# Nanobody design against a bacterial DinB-like domain-containing protein

Target sequence: MPLTRAEREKLIDRYAVGPATLKASLAKVPPAAMQWRPAPREWSAHEVICHCADSETNSYGRIRYVIAEKEPLIAGYDQDQWAITFDYHALPLEPALATVEAVRANTTALLRRLPDEAWTRVGRHTESGRYGAEDWLRIYAEHLEIHAAQIDDNVAKWQAARKA

Starting nanobody, numbered sequentially like the target: QVQLQESGGGLVQPGGSLRLSCAASGSSILIASMGWYRQDPGKGRELVALIPVYEGAEYAGSVKGRFTISRDNAKNTVYLEMSSLKPEDTAVYYCNALVYKGDDIYEEFWGQGTQVTVSS

Folding the sequences together gives this model.
């Protein structure tokens, strides 16, 4: 179903405040829990933040291709392999957070200027098929919220493991 | 693999109450939303209630004020408190979870369904 203009504006507002939501969750993480993984194949809070920087950078390009180019091919990537290959625990958090903030600020400014017809544009994702500008907006309006909840859950699990 | 385990269905008289629960299990799951759908024989599946991770719950108009959805994120469990049940609430109720897989991919999972029957 196509979004109305009012629905798009609400999603853009959620998108714009996503970094604040993510940072609020991160601020609650005790230093001892920062690199703690809830399970061998699950990310720590530190790894979640590094992932957010990389996924937000990918999202930056994806929306610009979809809006500006004719039926672009949107290449998927292996986020788990990136966490391993780049050794996320060895990367500093401050530049990752700065990246998230910059991507969101610059992209929000773009989104608010787009005419209604721009939102009908589509590309093709290598894994999921049709990938439109509205699909992108729905995804990224909640992306940092999902990861903020992931961080909150990590803290709760870390606290529970200490009581056991 | 995400698996959904439902419980709490049954037979109840009009005006009665039931509580449905659904627990999601699996490794490395990021649940974006959980909810309940219902299906009458010969009809399509309809939304009853949906609860996202950060936003408030949504309800079908026919159940507003009578049903309450809640979520326990620590247990990956969603609950549906059903009160003031009517014969038209009779259906198979299905748990639904929308799981974020990364790379802009979501996957939808369904429970096997639990029967709710409201009759005198």
């Amino acid at each position: 179903m196509p979004l109305t203009r009012a629905e798009r504006e609400k999603l853009i507002d959620r998108y714009a405040v996503g970094p604040a939501t993510l940072k609020a969750s991160l601020a609650k993480v005790p230093p001892a829990a920062m690199q703690w993984r809830p399970a061998p194949r699950e990310w720590s809070a530190h790894e979640v933040i590094c992932h957010c920087a990389d996924s937000e950078t990918n999202s930056y390009g994806r929306i610009r291709y979809v809006i500006a180019e004719k039926e672009p091919l949107i290449a998927g990537y292996d986020q788990d392999q990136w966490a391993i290959t780049f050794d996320y625990h060895a990367l500093p958090l401050e530049p990752a957070l700065a990246t998230v903030e910059a991507v969101r600020a610059n992209t929000t400014a773009l989104l608010r200027r787009l005419p209604d017809e721009a939102w009908t544009r589509v590309g093709r994702h290598t894994e999921s098929g049709r990938y439109g500008a509205e699909d992108w907006l729905r995804i990224y309006a909640e992306h940092l919220e999902i990861h903020a909840a992931q961080i909150d859950d990590n803290v709760a699990k870390w606290q529970a493991a200490r009581k056991a | 693999q995400v698996q959904l385990q439902e419980s709490g269905g049954g037979l109840v008289q009009p005006g009665g109450s039931l509580r449905l629960s659904c627990a999601a299990s699996g490794s490395s799951i990021l649940i974006a939303s959980m909810g309940w759908y219902r299906q009458d024989p010969g009809k399509g599946r309809e939304l009853v209630a949906l609860i996202p991770v950060y936003e408030g719950a949504e309800y079908a108009g026919s159940v507003k004020g009578r049903f309450t959805i809640s979520r326990d994120n620590a247990k990956n469990t969603v609950y549906l408190e059903m009160s003031s049940l009517k014969p038209e609430d009779t259906a198979v109720y299905y748990c639904n979870a929308l799981v974020y897989k990364g790379d802009d991919i979501y996957e939808e999972f369904w429970g096997q369904g639990t029967q709710v029957t409201v009759s005198s």

Binding was never measured; every structure and outcome here comes from computational prediction.

## CDR1 beside target E142

The first candidate sets A32->S against the parent sequence (the best design so far), and the predicted binding advantage goes to the variant. Binder A32 rests against target I146, whereas serine hydrogen bonds to target E142. A small hydroxyl group probably suits this spot because it can reach the carboxylate with little added bulk. S32 is carried forward.

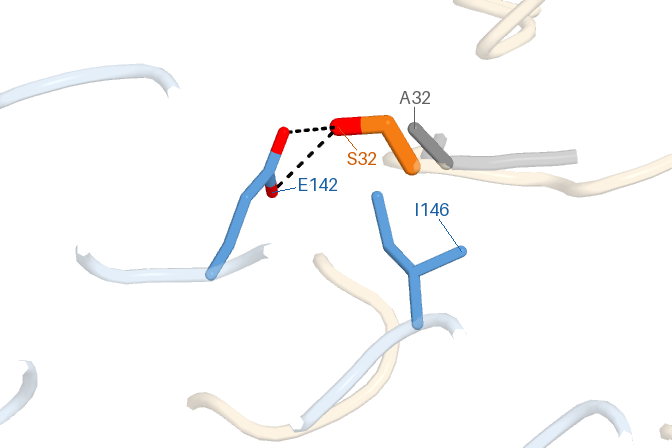
A32->S near target E142 and I146, with the old side chain gray, the new one orange and target residues blue. Dashes in these pictures mark polar contacts in a single prediction; a bond that most other predictions lack is treated as absent in the text.

## CDR2 and CDR3 around target R14, R62 and E145

Judged against the parent sequence, Y54->K, E55->G and D104->E together confer weaker predicted binding. Binder K54 keeps the tyrosine's contacts and adds a salt bridge to target D152, but G55 gives up the one to target R14. In CDR3, the longer E104 still pairs with target R62 while losing target Y131. Any of these shifts could matter, and the parent sequence stays.

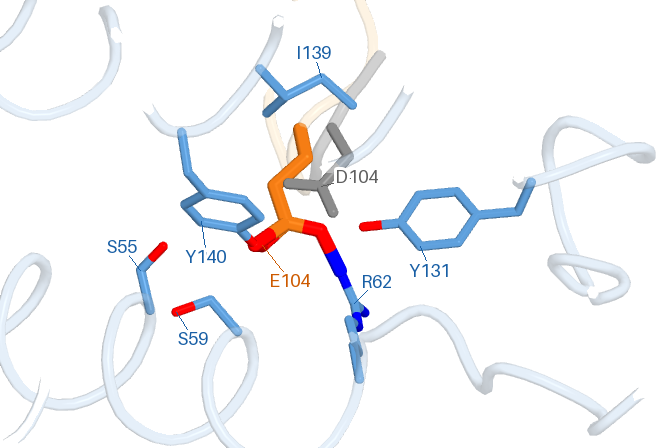
D104->E among target R62, Y131, I139 and Y140.

The candidate with S32->D, Y54->D and E55->I shows greatly reduced predicted binding, and the model cannot place it reliably. The edits put acids at positions facing target E142 and E145 and remove the charge partner of target R14. Repulsion is plausible, but no dependable contacts confirm it.

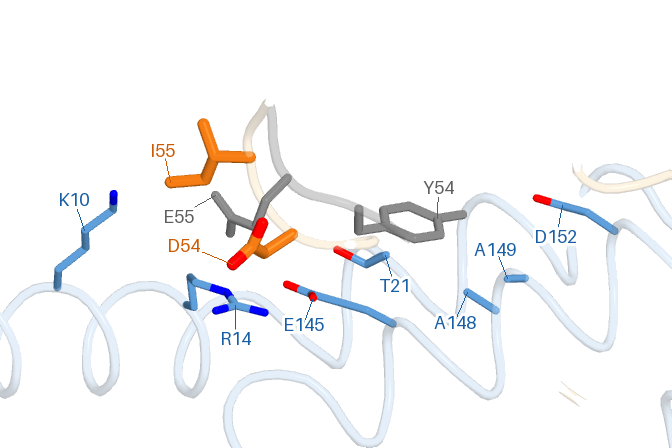
Y54->D and E55->I laid onto the earlier design's pose, near target R14, T21 and E145.

With Y54->W, I105->N and Y106->F, the predicted advantage goes to the parent sequence. Binder W54 keeps target E145 but leaves T21 and A148. Binder N105 leaves target E127 and only grazes S128. Phenylalanine at 106 preserves the ring contacts but lacks the hydroxyl that bonds to target E142. The separate costs are unknown.

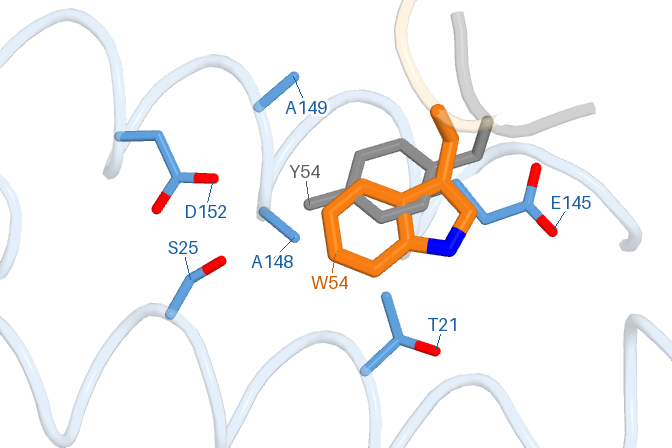
Y54->W near target T21, E145 and A148.

Compared with the parent sequence, K101->I weakens predicted binding. The binder lysine only brushes target Q79, and isoleucine finds no lasting partner. The effect may be indirect, through the shape of CDR3: despite some new contacts, binder Y100 loses target H143, and binder D103 and D104 lose hydrogen bonds to target H125 and Y131, respectively.

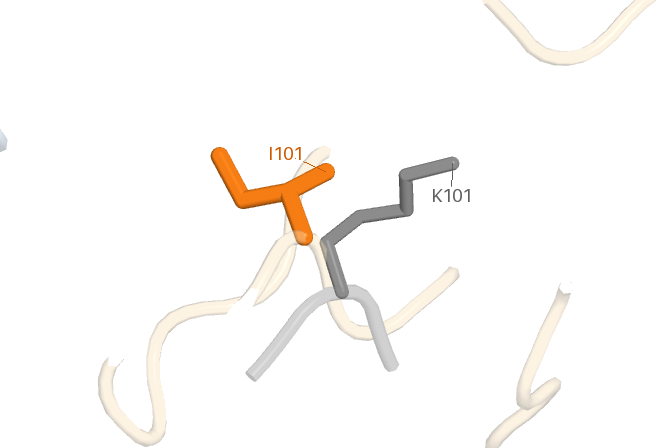
K101->I, with no target residue close enough to draw.

The Y54->D candidate shows essentially unchanged predicted binding and is not adopted. Aspartate gives up the ring's contacts with target T21 and A148 and sits near the like charge of target E145. This tolerance suggests that the tyrosine contributes little, and that Y54->D alone does not explain the earlier result with S32->D and E55->I.

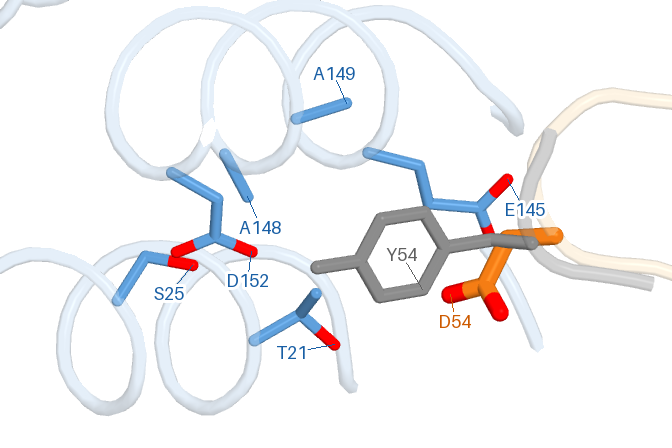
Y54->D near target T21, E145 and A148.

For D103->L, the prediction favors the parent sequence by a wide margin, and the variant has no reliable placement. Binder D103 forms a salt bridge with target R62, lies against target G76 and Y77, and hydrogen bonds to the Y77 backbone. Leucine is similar in shape but offers neither charge nor side-chain hydrogen bonding, so the carboxylate appears to be an anchor.

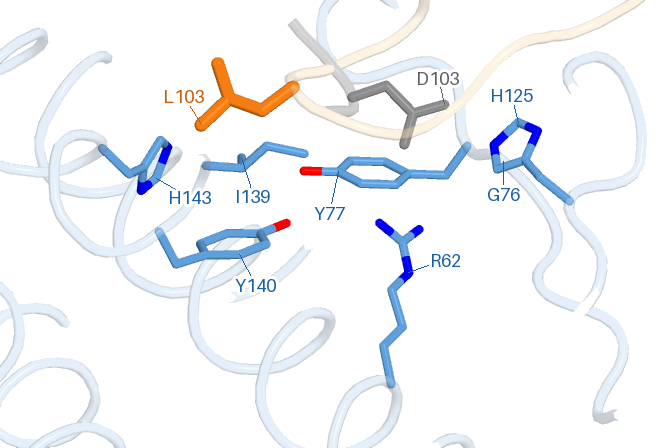
D103->L near target R62, G76, Y77 and H125.

Measured against the parent sequence's prediction, P52->R confers improved binding. Neither residue touches the target consistently, so contacts do not explain the gain. Replacing proline could change the conformations open to CDR2, though this is conjecture. R52 joins S32 in the parent sequence.

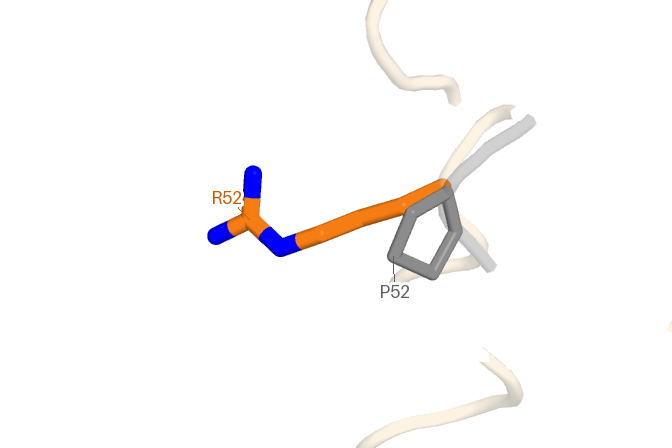
P52->R, with no target residue near enough to show.

## CDR1 and its neighbors near target E42 and Q150

The candidate combining L30->Y, K101->E and I105->S shows much weaker predicted binding, with no trustworthy model of the complex. It enlarges the binder leucine that sits against target I146 and Q150, reverses a charge in CDR3, and shrinks the side chain lying on target E127. Their effects cannot be separated here.

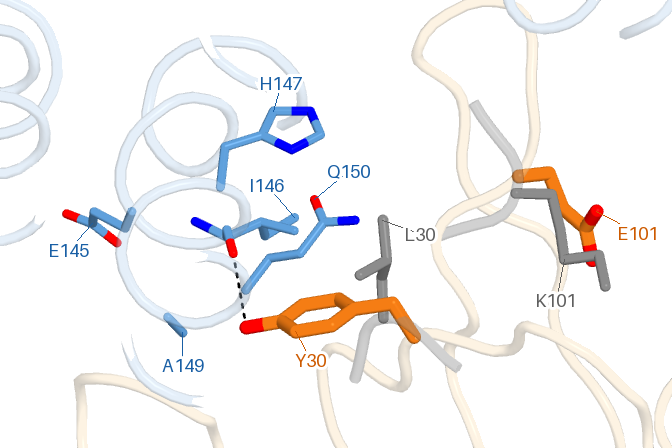
L30->Y and K101->E, with target I146, H147 and Q150.

Between the parent sequence and a candidate with S28->G, Y54->K and D104->E, predicted binding favors the parent sequence. Binder G28 gains a backbone hydrogen bond to target E42, while K54 touches only target E145. Binder E104 keeps target R62 and reaches Y77 and H143, but again loses Y131, and binder Y100 loses target H143. The longer acid may unsettle CDR3, although both candidates carrying it also carry K54.

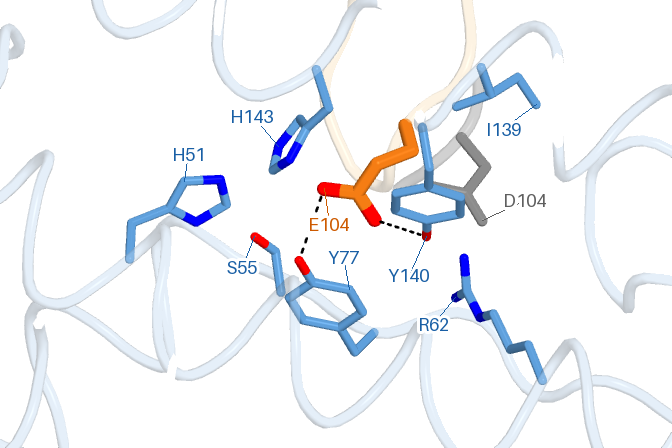
D104->E among target R62, Y77, Y140 and H143.

Relative to the parent sequence, S27->V diminishes predicted binding. The binder serine only skims target E42, and valine makes no stable contact. The larger change is further along CDR1: binder I31 moves against target A149 and Q150, L30 leaves target I146 and Q150, and S32 loses its bond to target E142. The branched, nonpolar side chain seems to shift the loop.

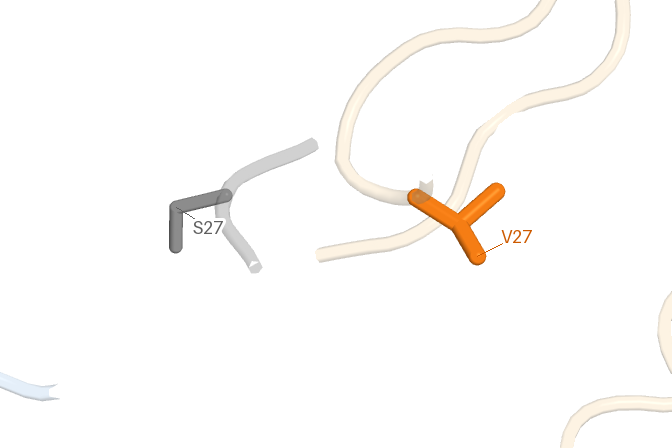
S27->V with the old binder laid onto the new pose, and no target residue close enough to draw.

## CDR2 at target R14

The E55->Y candidate shows reduced predicted binding. Binder E55 forms a salt bridge with target R14, whereas tyrosine lies against that arginine and hydrogen bonds to it. The loss could reflect the missing charge pair or the bulk of the ring; the contacts do not settle which.

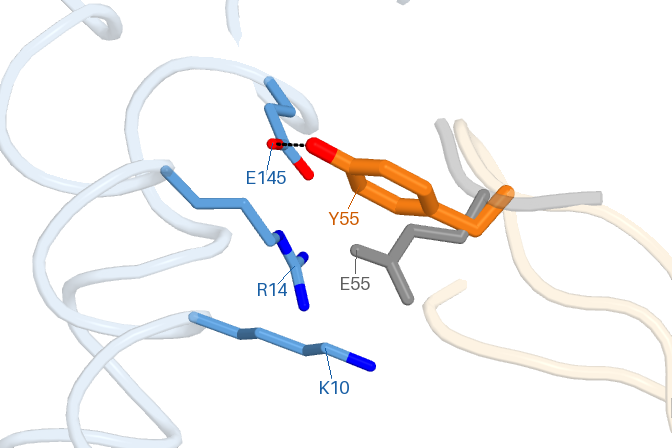
E55->Y near target K10, R14 and E145.

## The target helix from H143 to Q150

With L30->Y, Y100->F and D104->T, the parent sequence holds a large predicted advantage, and the variant's position on the target is uncertain. Binder L30 and Y100 both normally touch target I146. Threonine also removes the charge with which binder D104 engages target R62. Several contact points change at once, so none can be singled out.

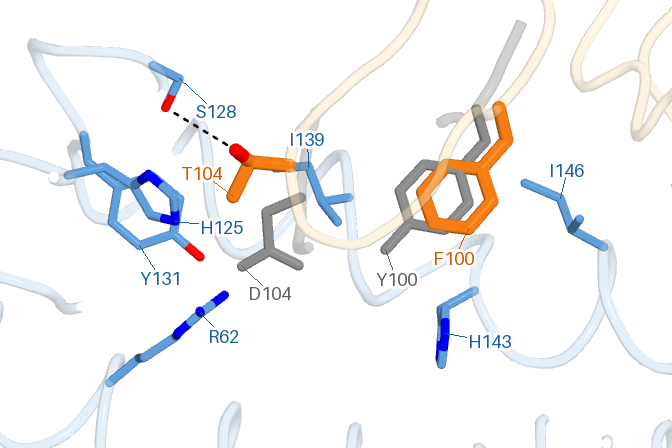
Y100->F and D104->T near target R62, Y131, H143 and I146.

Judged against the parent sequence, Y100->K sharply lowers predicted binding. The binder tyrosine covers target H143 and I146, while lysine keeps only I146. Binder D103 also loses target G76 and its backbone hydrogen bonds to target Q79 and H125. The broad ring probably both covers the helix and supports CDR3, which a flexible, charged chain does poorly.

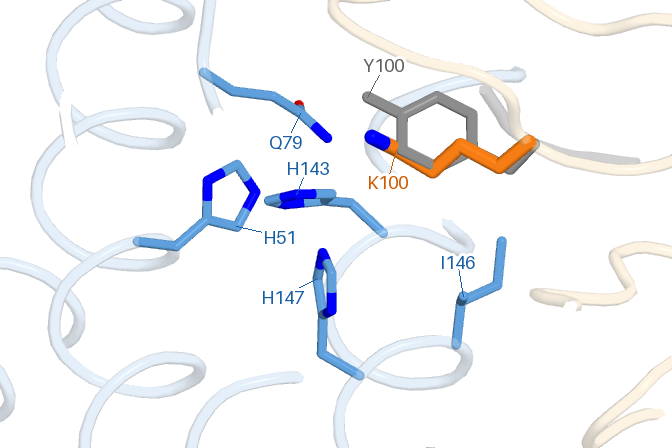
Y100->K near target Q79, H143 and I146.

The candidate with L30->Y alone shows greatly reduced predicted binding. The binder tyrosine keeps target Q150 and hydrogen bonds to it, but loses target I146. Leucine's compact, nonpolar fit apparently matters more than the added bond. This edit could be enough to account for both earlier candidates that contain it, though their other edits may also hurt.

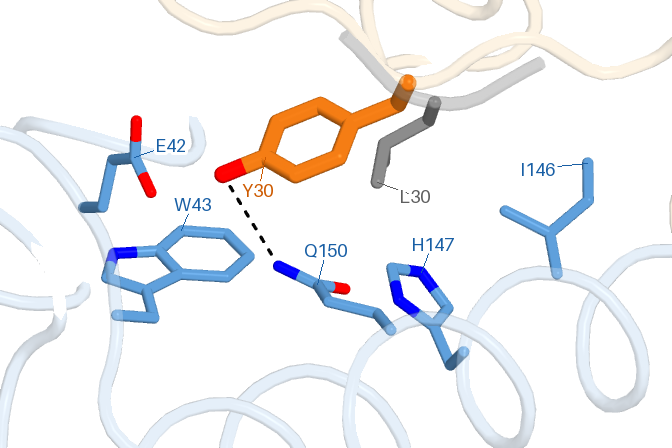
L30->Y near target I146, H147 and Q150.

## CDR1 and CDR2 at target E42, R14 and E142

For S28->G, Y54->G and E55->R together, the predicted advantage goes to the variant. Binder G28 bonds to target E42 through its backbone, and binder S27 now hydrogen bonds there too. Binder G54 makes only glancing contact, while V53 gains a backbone hydrogen bond to target R14 and contact with target E142. Removing the ring may let CDR2 settle closer.

Binder R55 lies against target R14 despite their like charges, so the old salt bridge is dispensable in this setting. No single edit can take the credit, and all three are carried forward.

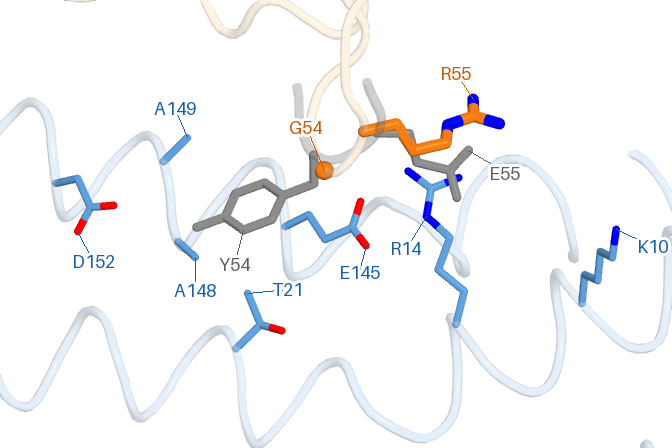
Y54->G and E55->R near target R14, T21 and E145.

Against this parent sequence, V53->I confers no appreciable change in predicted binding. Both binder residues touch target E142, E145 and I146 and bond to target R14 through the backbone. The extra carbon finds no new partner, and valine stays.

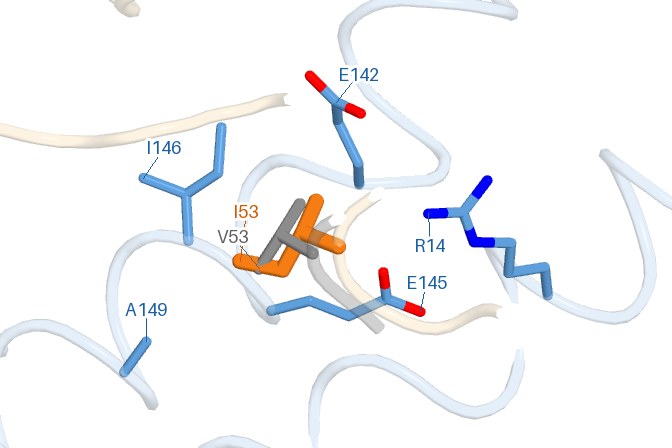
V53->I among target R14, E142, E145 and I146.

## The whole interface

The best design carries S28->G, A32->S, P52->R, Y54->G and E55->R. It has a confidently modelled interface and is predicted to bind far better than the starting nanobody.

Final sequence: QVQLQESGGGLVQPGGSLRLSCAASGSGILISSMGWYRQDPGKGRELVALIRVGRGAEYAGSVKGRFTISRDNAKNTVYLEMSSLKPEDTAVYYCNALVYKGDDIYEEFWGQGTQVTVSS

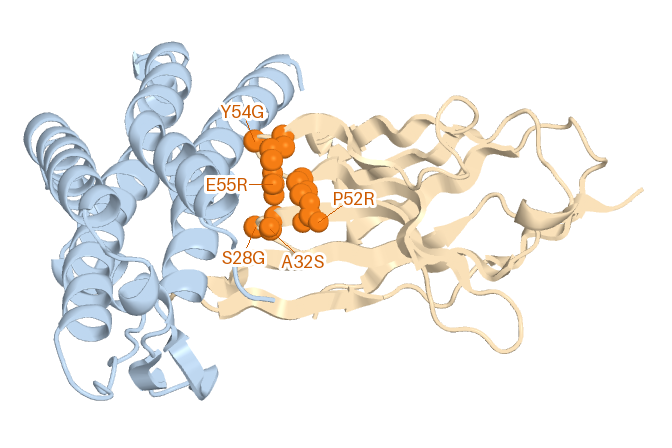
The final complex, with the target pale blue, the binder pale orange and side chains that differ from the start as orange spheres.

The predictions favor an acidic CDR3 facing target R62. Binder D103 has the clearest support, while D104 also reaches target Y131, I139 and Y140. On the target helix, they favor leucine at binder 30 against I146 and Q150, and tyrosine at binder 100 over H143 and I146. Hydroxyls at binder S32 and Y106 bond to target E142, and valine or isoleucine serves at binder 53.

Around the edges, the predictions favor keeping binder S27 and K101, using arginine at 52, and taking G28, G54 and R55 as a set, which brings backbone hydrogen bonds to target E42 and R14. They argue most strongly against tyrosine at binder 30, lysine at 100 and leucine at 103. They also disfavor valine at 27, isoleucine at 101 and tyrosine at 55, and give no support to replacing D104.